The starting design was an 86-residue minibinder against a TonB C-terminal domain-containing protein from Nannocystis.

Target sequence: MLARVLPTLALSLFACAAKLPSGISQLPLTVSVPQVTCPAVTNGAVHGTVVLDVQVGLGGRVELVHIDHDIGGGCGEIAAAALREAAFLPALDTDGHPVAHLFRYEYEFAAAK

Starting binder: QRNLLPDGGSVEIVPLMEGDEIYALIKAENISKKILDQIISQLKEYASKGNLKEIMKKNPSDPSPKDFESKEIKEDNDKYELVIKL

In silico complex, binder last:
Amino acid sequence: MLARVLPTLALSLFACAAKLPSGISQLPLTVSVPQVTCPAVTNGAVHGTVVLDVQVGLGGRVELVHIDHDIGGGCGEIAAAALREAAFLPALDTDGHPVAHLFRYEYEFAAAK
Amino acid sequence: QRNLLPDGGSVEIVPLMEGDEIYALIKAENISKKILDQIISQLKEYASKGNLKEIMKKNPSDPSPKDFESKEIKEDNDKYELVIKL
């Protein structure tokens, strides 16, 4: 029935507005992340995304990568390697200055050609 | 990659290369012109430091900047799509 959909949509939009960590006015923004394949995803042996903790430094480069959730098949290490080559706009503090920041990243693999 | 902003808006930045020149395709939704301009300024400053060219040379899979139309679509649900030179 239509009533179930209406309350969920309205509440989710307002209640789930992005919350920033204390002292941060802008999270790192993705500029370039290599789009790579994982053979195990391509052949259907595993599925989903890899969740990583990524620290972006003042120069917009990745300083640290930790795999928080792997999907198997070696995909976590492939995602981590891609993120080590990535570029981000650094996080900004509440004064608008760049700040090194650790944040959670979900990596999605490219489709095979 | 789509970036979510604190006010519920979003922005996607796609750096592109043609020869030795770097451009960015920017797709944004539900953000103010002021915030978009701030992101553009931040991106241009980042590119001026020189490291973006090296990153793009390692990952050259993106389409040519000439394949994208350069326009703003403000009346279409507060959407922006533009290509800028960095």

The binder's first two strands and first helix gathered around target Leu29, Thr30 and Val31. That helix also covered target Ala87 and Leu89, while the second helix reached target Arg61 and Glu85. All structures and binding effects here were computed, not measured, and may be mistaken.

The first design put valine in place of Ile13, which rested on target Val31, and alanine in place of Leu52, which grazed target Val31 and Ala87. With these swaps, binding would probably be severely compromised. No reliable bound structure emerged. Both swaps removed hydrophobic bulk, perhaps loosening the fit around Val31.

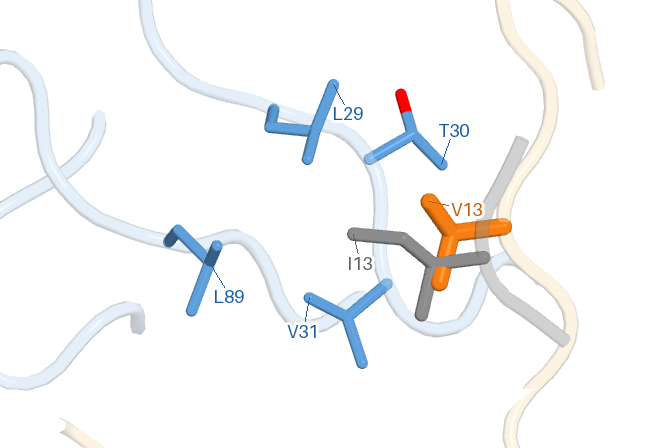
Valine in place of Ile13 near target Val31, with the old side chain gray, the new one orange and target residues blue. Here and below, any dashes link polar atoms that lie close in one sampled model; the text goes by what most predictions agree on, which may be fewer bonds.

The next design had valine in place of Pro15, another contact for target Val31, and leucine in place of Ile55, which lay against target Arg61 and Ala87. It was predicted to bind far less strongly than the start. Its placement was uncertain, so either change of shape could have been responsible.

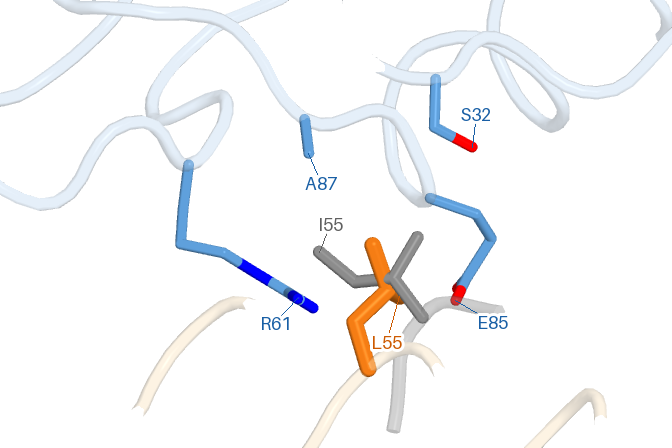
Leucine in place of Ile55, near target Arg61 and Ala87.

Isoleucine in place of Leu43, which met target Val31 from the first helix, came with tyrosine in place of Asn59, a loop residue brushing target Pro34. Predicted affinity went down. Tyr59 lay on Pro34 and hydrogen-bonded to target Glu85, but Ile43 shifted to target Leu89, and binder Ile13 also left Val31. The altered packing may have outweighed the gains.

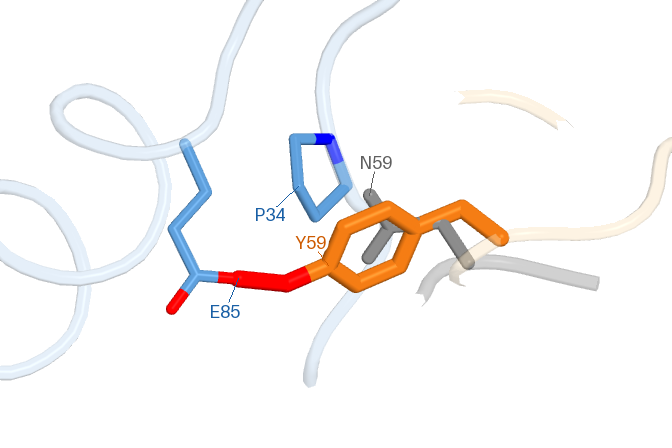
Tyrosine in place of Asn59, near target Pro34 and Glu85.

Then came alanine in place of Leu5, lightly touching target Leu29, and phenylalanine in place of Leu43, over target Val31. The bottom line was much poorer predicted binding. There was no dependable complex to inspect, though the ring may have been too large for the space.

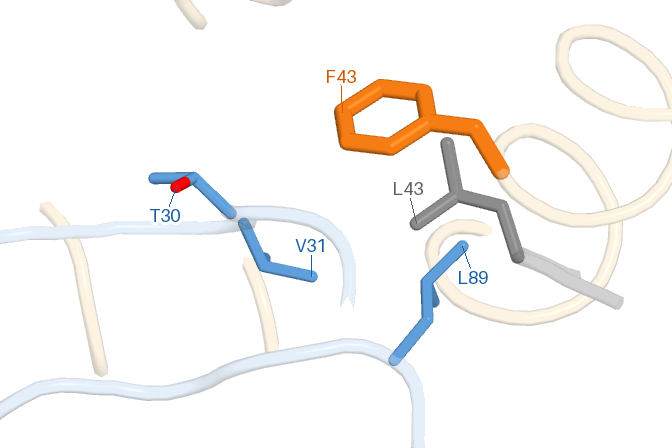
Phenylalanine in place of Leu43, near target Val31 and Leu89.

Another design put phenylalanine in place of Gln1, which hydrogen-bonded to target Tyr105, and glutamate in place of Lys58, which formed a salt bridge with target Glu85. The pair was predicted to weaken binding. Phe1 lay against target Thr30, Val33 and Tyr105, and Glu58 paired with target Arg61. These contacts apparently did not repay the two polar links given up.

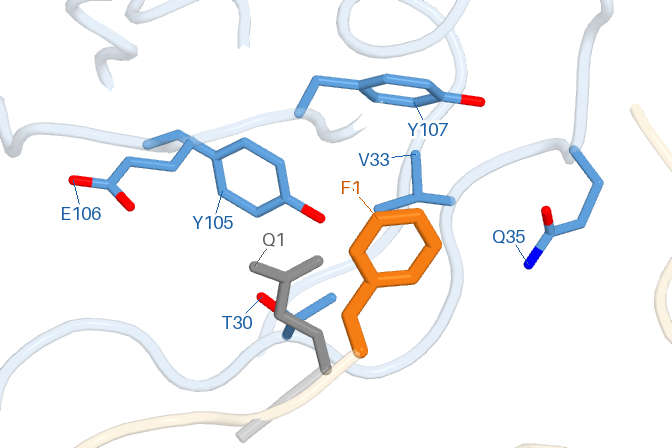
Phenylalanine in place of Gln1, near target Thr30, Val33 and Tyr105.

Binder Asn3 touched target Leu29 and hydrogen-bonded to the backbone of target Thr30. Aspartate in place of Asn3 was combined with leucine in place of Lys58, the partner of target Glu85. Binding would probably be badly compromised by this pair. The binder found no convincing position, possibly because one swap put a charge beside hydrophobic Leu29 while the other removed a salt bridge.

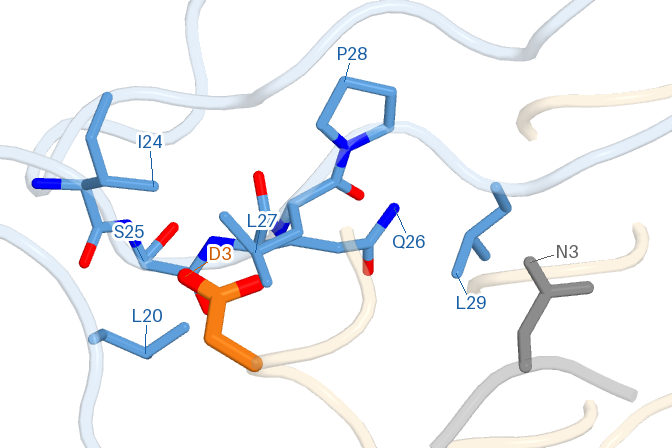
Aspartate in place of Asn3, overlaid on the earlier pose near target Pro28 and Leu29.

Next were alanine in place of Pro15, on target Val31, and lysine in place of Tyr46, whose ring covered target Gly60, Ala87 and Leu89. This design was expected to bind less strongly. Lys46 hydrogen-bonded to the target backbone at Gly59 and Phe88, but Ala15 hardly reached Val31, and binder Gln42 let go of target Pro90 and Leu92. Losing two rings from a largely nonpolar surface was a plausible cause.

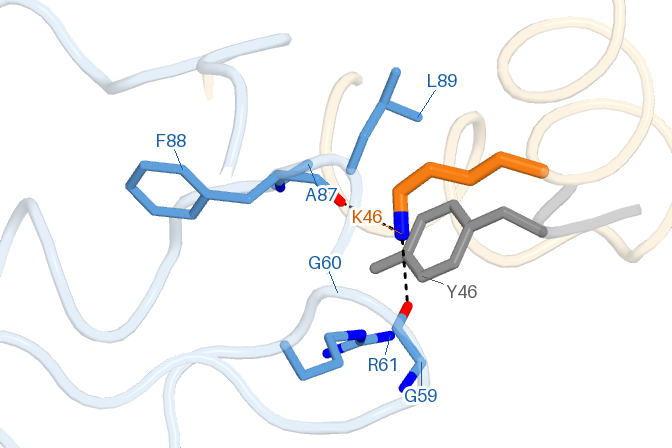
Lysine in place of Tyr46, near target Gly59, Phe88 and Leu89.

Phenylalanine in place of Asn3, the partner of target Thr30, accompanied methionine in place of Gln42, which hydrogen-bonded to target Gln26 and the Pro90 backbone. Predicted affinity fell sharply. No trustworthy structure resulted, but neither new side chain could reproduce the old hydrogen bonds, which may have mattered.

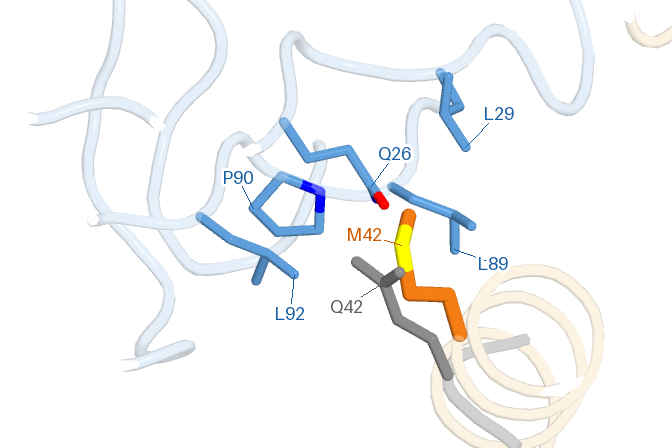
Methionine in place of Gln42, overlaid on the earlier pose near target Gln26 and Pro90.

The following design carried arginine in place of Gln1, linked to target Tyr105, and tryptophan in place of Ile55, against target Arg61 and Ala87. The computed verdict was poorer binding. Trp55 kept Ala87 and hydrogen-bonded to the backbone of target Glu85, while Arg1 made no lasting contact. The missing Tyr105 bond could have contributed.

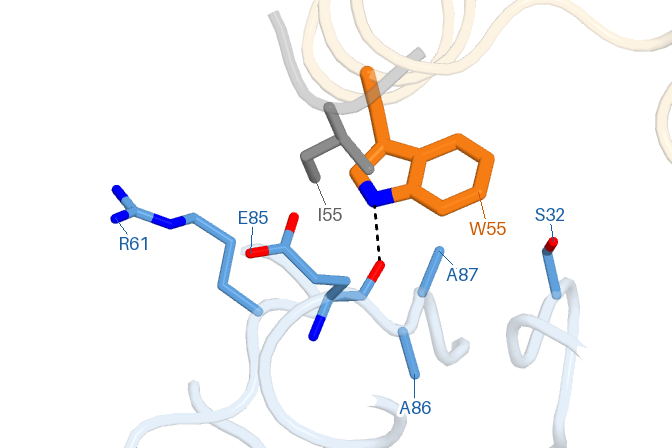
Tryptophan in place of Ile55, near target Glu85 and Ala87.

Tyrosine in place of Gln1 and methionine in place of Lys58 again changed the partners of target Tyr105 and Glu85. These swaps were predicted to weaken binding. Tyr1 bonded to the backbone of target Val33 instead, Met58 leaned on Glu85, and binder Ile55 left target Arg61. An uncharged methionine was probably a poor substitute for the salt bridge, though its effect was not isolated.

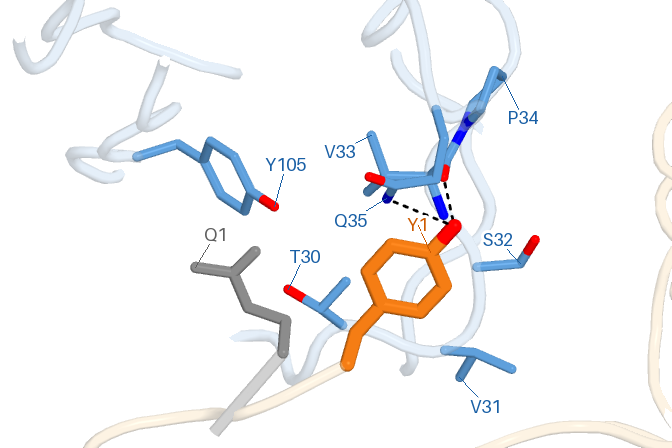
Tyrosine in place of Gln1, near target Thr30, Ser32 and Val33.

Valine in place of Gln1, the partner of target Tyr105, was paired with tryptophan in place of Ile39, which sat on target Leu29. Binding would probably be compromised. Trp39 kept Leu29 and hydrogen-bonded to target Gln26, but binder Gln42 lost its bond to target Pro90. Val1 only skimmed Tyr105, again suggesting that the glutamine was useful.

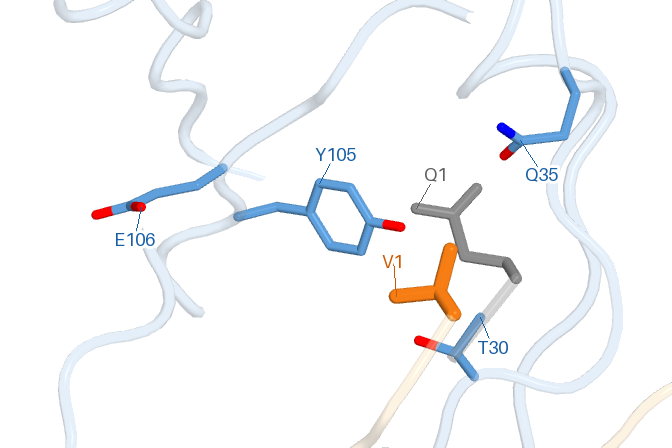
Valine in place of Gln1, near target Thr30, Gln35 and Tyr105.

Isoleucine in place of Leu43, on target Val31, returned alongside isoleucine in place of Asn59, at the edge of target Pro34. This binder was predicted to bind much less strongly than the start. It could not be placed reliably. The earlier Ile43 design differed only in having Tyr59 and suffered less, so in that background tyrosine seemed preferable, perhaps for its bond to target Glu85.

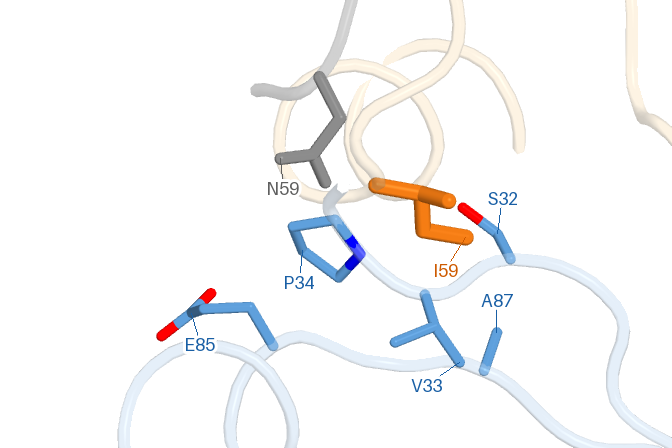
Isoleucine in place of Asn59, overlaid on the earlier pose near target Pro34 and Glu85.

The next design put phenylalanine in place of Tyr46, over target Gly60, Ala87 and Leu89, and tyrosine in place of Asn51, which had no stable target contact. Predicted affinity went up, and this became the current lead. Phe46 kept Ala87 and Leu89 and reached target Val31. From the second helix, Tyr51 covered target Gly60, Arg61 and Ala87 and hydrogen-bonded to the Ala86 backbone. Binder Glu54 gained a salt bridge to Arg61, although binder Gln42 lost target Leu89, Pro90 and Leu92. Two rings likely covered this patch better than one, but neither swap was tested alone.

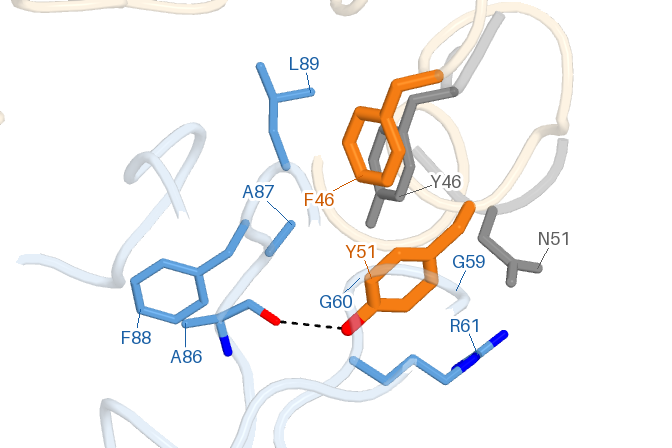
Phenylalanine in place of Tyr46 and tyrosine in place of Asn51, near target Arg61, Ala87 and Leu89.

Onto the current lead went phenylalanine in place of Val11, which grazed target Leu29, and leucine in place of Glu54, the partner of target Arg61. The upshot was far poorer predicted binding. With no credible complex, crowding near Leu29 and the lost charge pair remained only possible explanations.

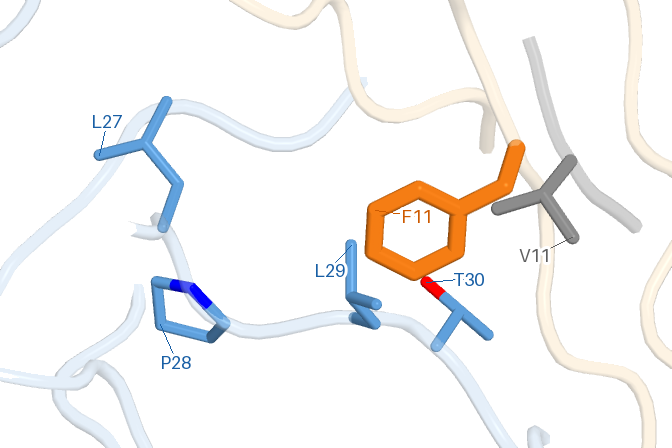
Phenylalanine in place of Val11, overlaid on the earlier pose near target Leu29.

Another design had phenylalanine in place of Ile39, on target Leu29, and leucine in place of Tyr51, which spanned target Gly60, Arg61, Ala86 and Ala87. The swaps were predicted to weaken binding relative to the current lead. Phe39 added target Leu89, but Leu51 held only Gly60 and Arg61. Losing the Ala86 hydrogen bond and the Ala87 contact was a likely cost.

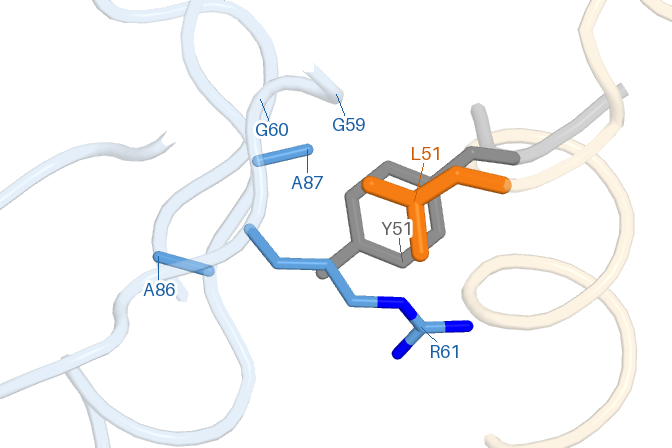
Leucine in place of Tyr51, near target Gly60, Arg61 and Ala86.

The current lead then received serine in place of Asn3, which touched target Leu29 and hydrogen-bonded to Thr30, and leucine in place of Pro6, a loop residue on target Leu20. This design was predicted to bind more strongly, and both swaps were kept. Ser3 preserved the Thr30 hydrogen bonds, and Leu6 settled on target Ser25 and Leu27. Binder Leu5 and Val11 closed on Leu29 and binder Gln42 regained target Leu89, while binder Ile13 left target Val31. Together, the smaller serine and altered loop may have let the strands sit closer.

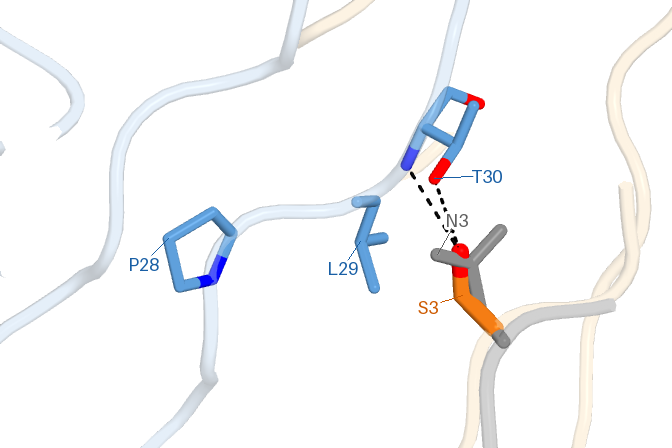
Serine in place of Asn3, near target Pro28, Leu29 and Thr30.

That design, carrying Ser3, Leu6, Phe46 and Tyr51, was the best overall, with a confidently modelled interface and far better predicted binding than the start.

Final binder: QRSLLLDGGSVEIVPLMEGDEIYALIKAENISKKILDQIISQLKEFASKGYLKEIMKKNPSDPSPKDFESKEIKEDNDKYELVIKL

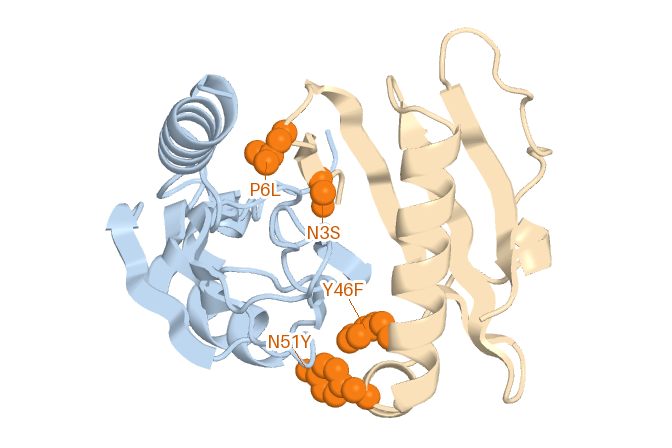
The final complex, with the target pale blue, the binder pale orange and side chains that differ from the start as orange spheres.

For this target, the predictions favored hydrophobic cover of Leu29 by binder Leu5, Val11 and Ile39, and of Val31 by binder Pro15, Leu43, Phe46 and Leu52, with binder Leu6 extending onto target Leu27. They favored aromatic rings at binder positions 46 and 51 around target Ala87, the second able to bond to the target backbone. They also favored neutral hydrogen-bonding side chains: binder Ser3 for target Thr30, Gln1 for target Tyr105 and Gln42 for target Gln26.

Because swaps came in pairs, the things to avoid were less certain. The predictions went against designs that trimmed or reshaped the aliphatic residues around target Val31, put large rings at binder positions 11, 39, 43 or 55, or brought charge or bulk to position 3. They also went against every design that replaced binder Gln1, Glu54 or Lys58, although the salt bridges of the last two were not among the final contacts.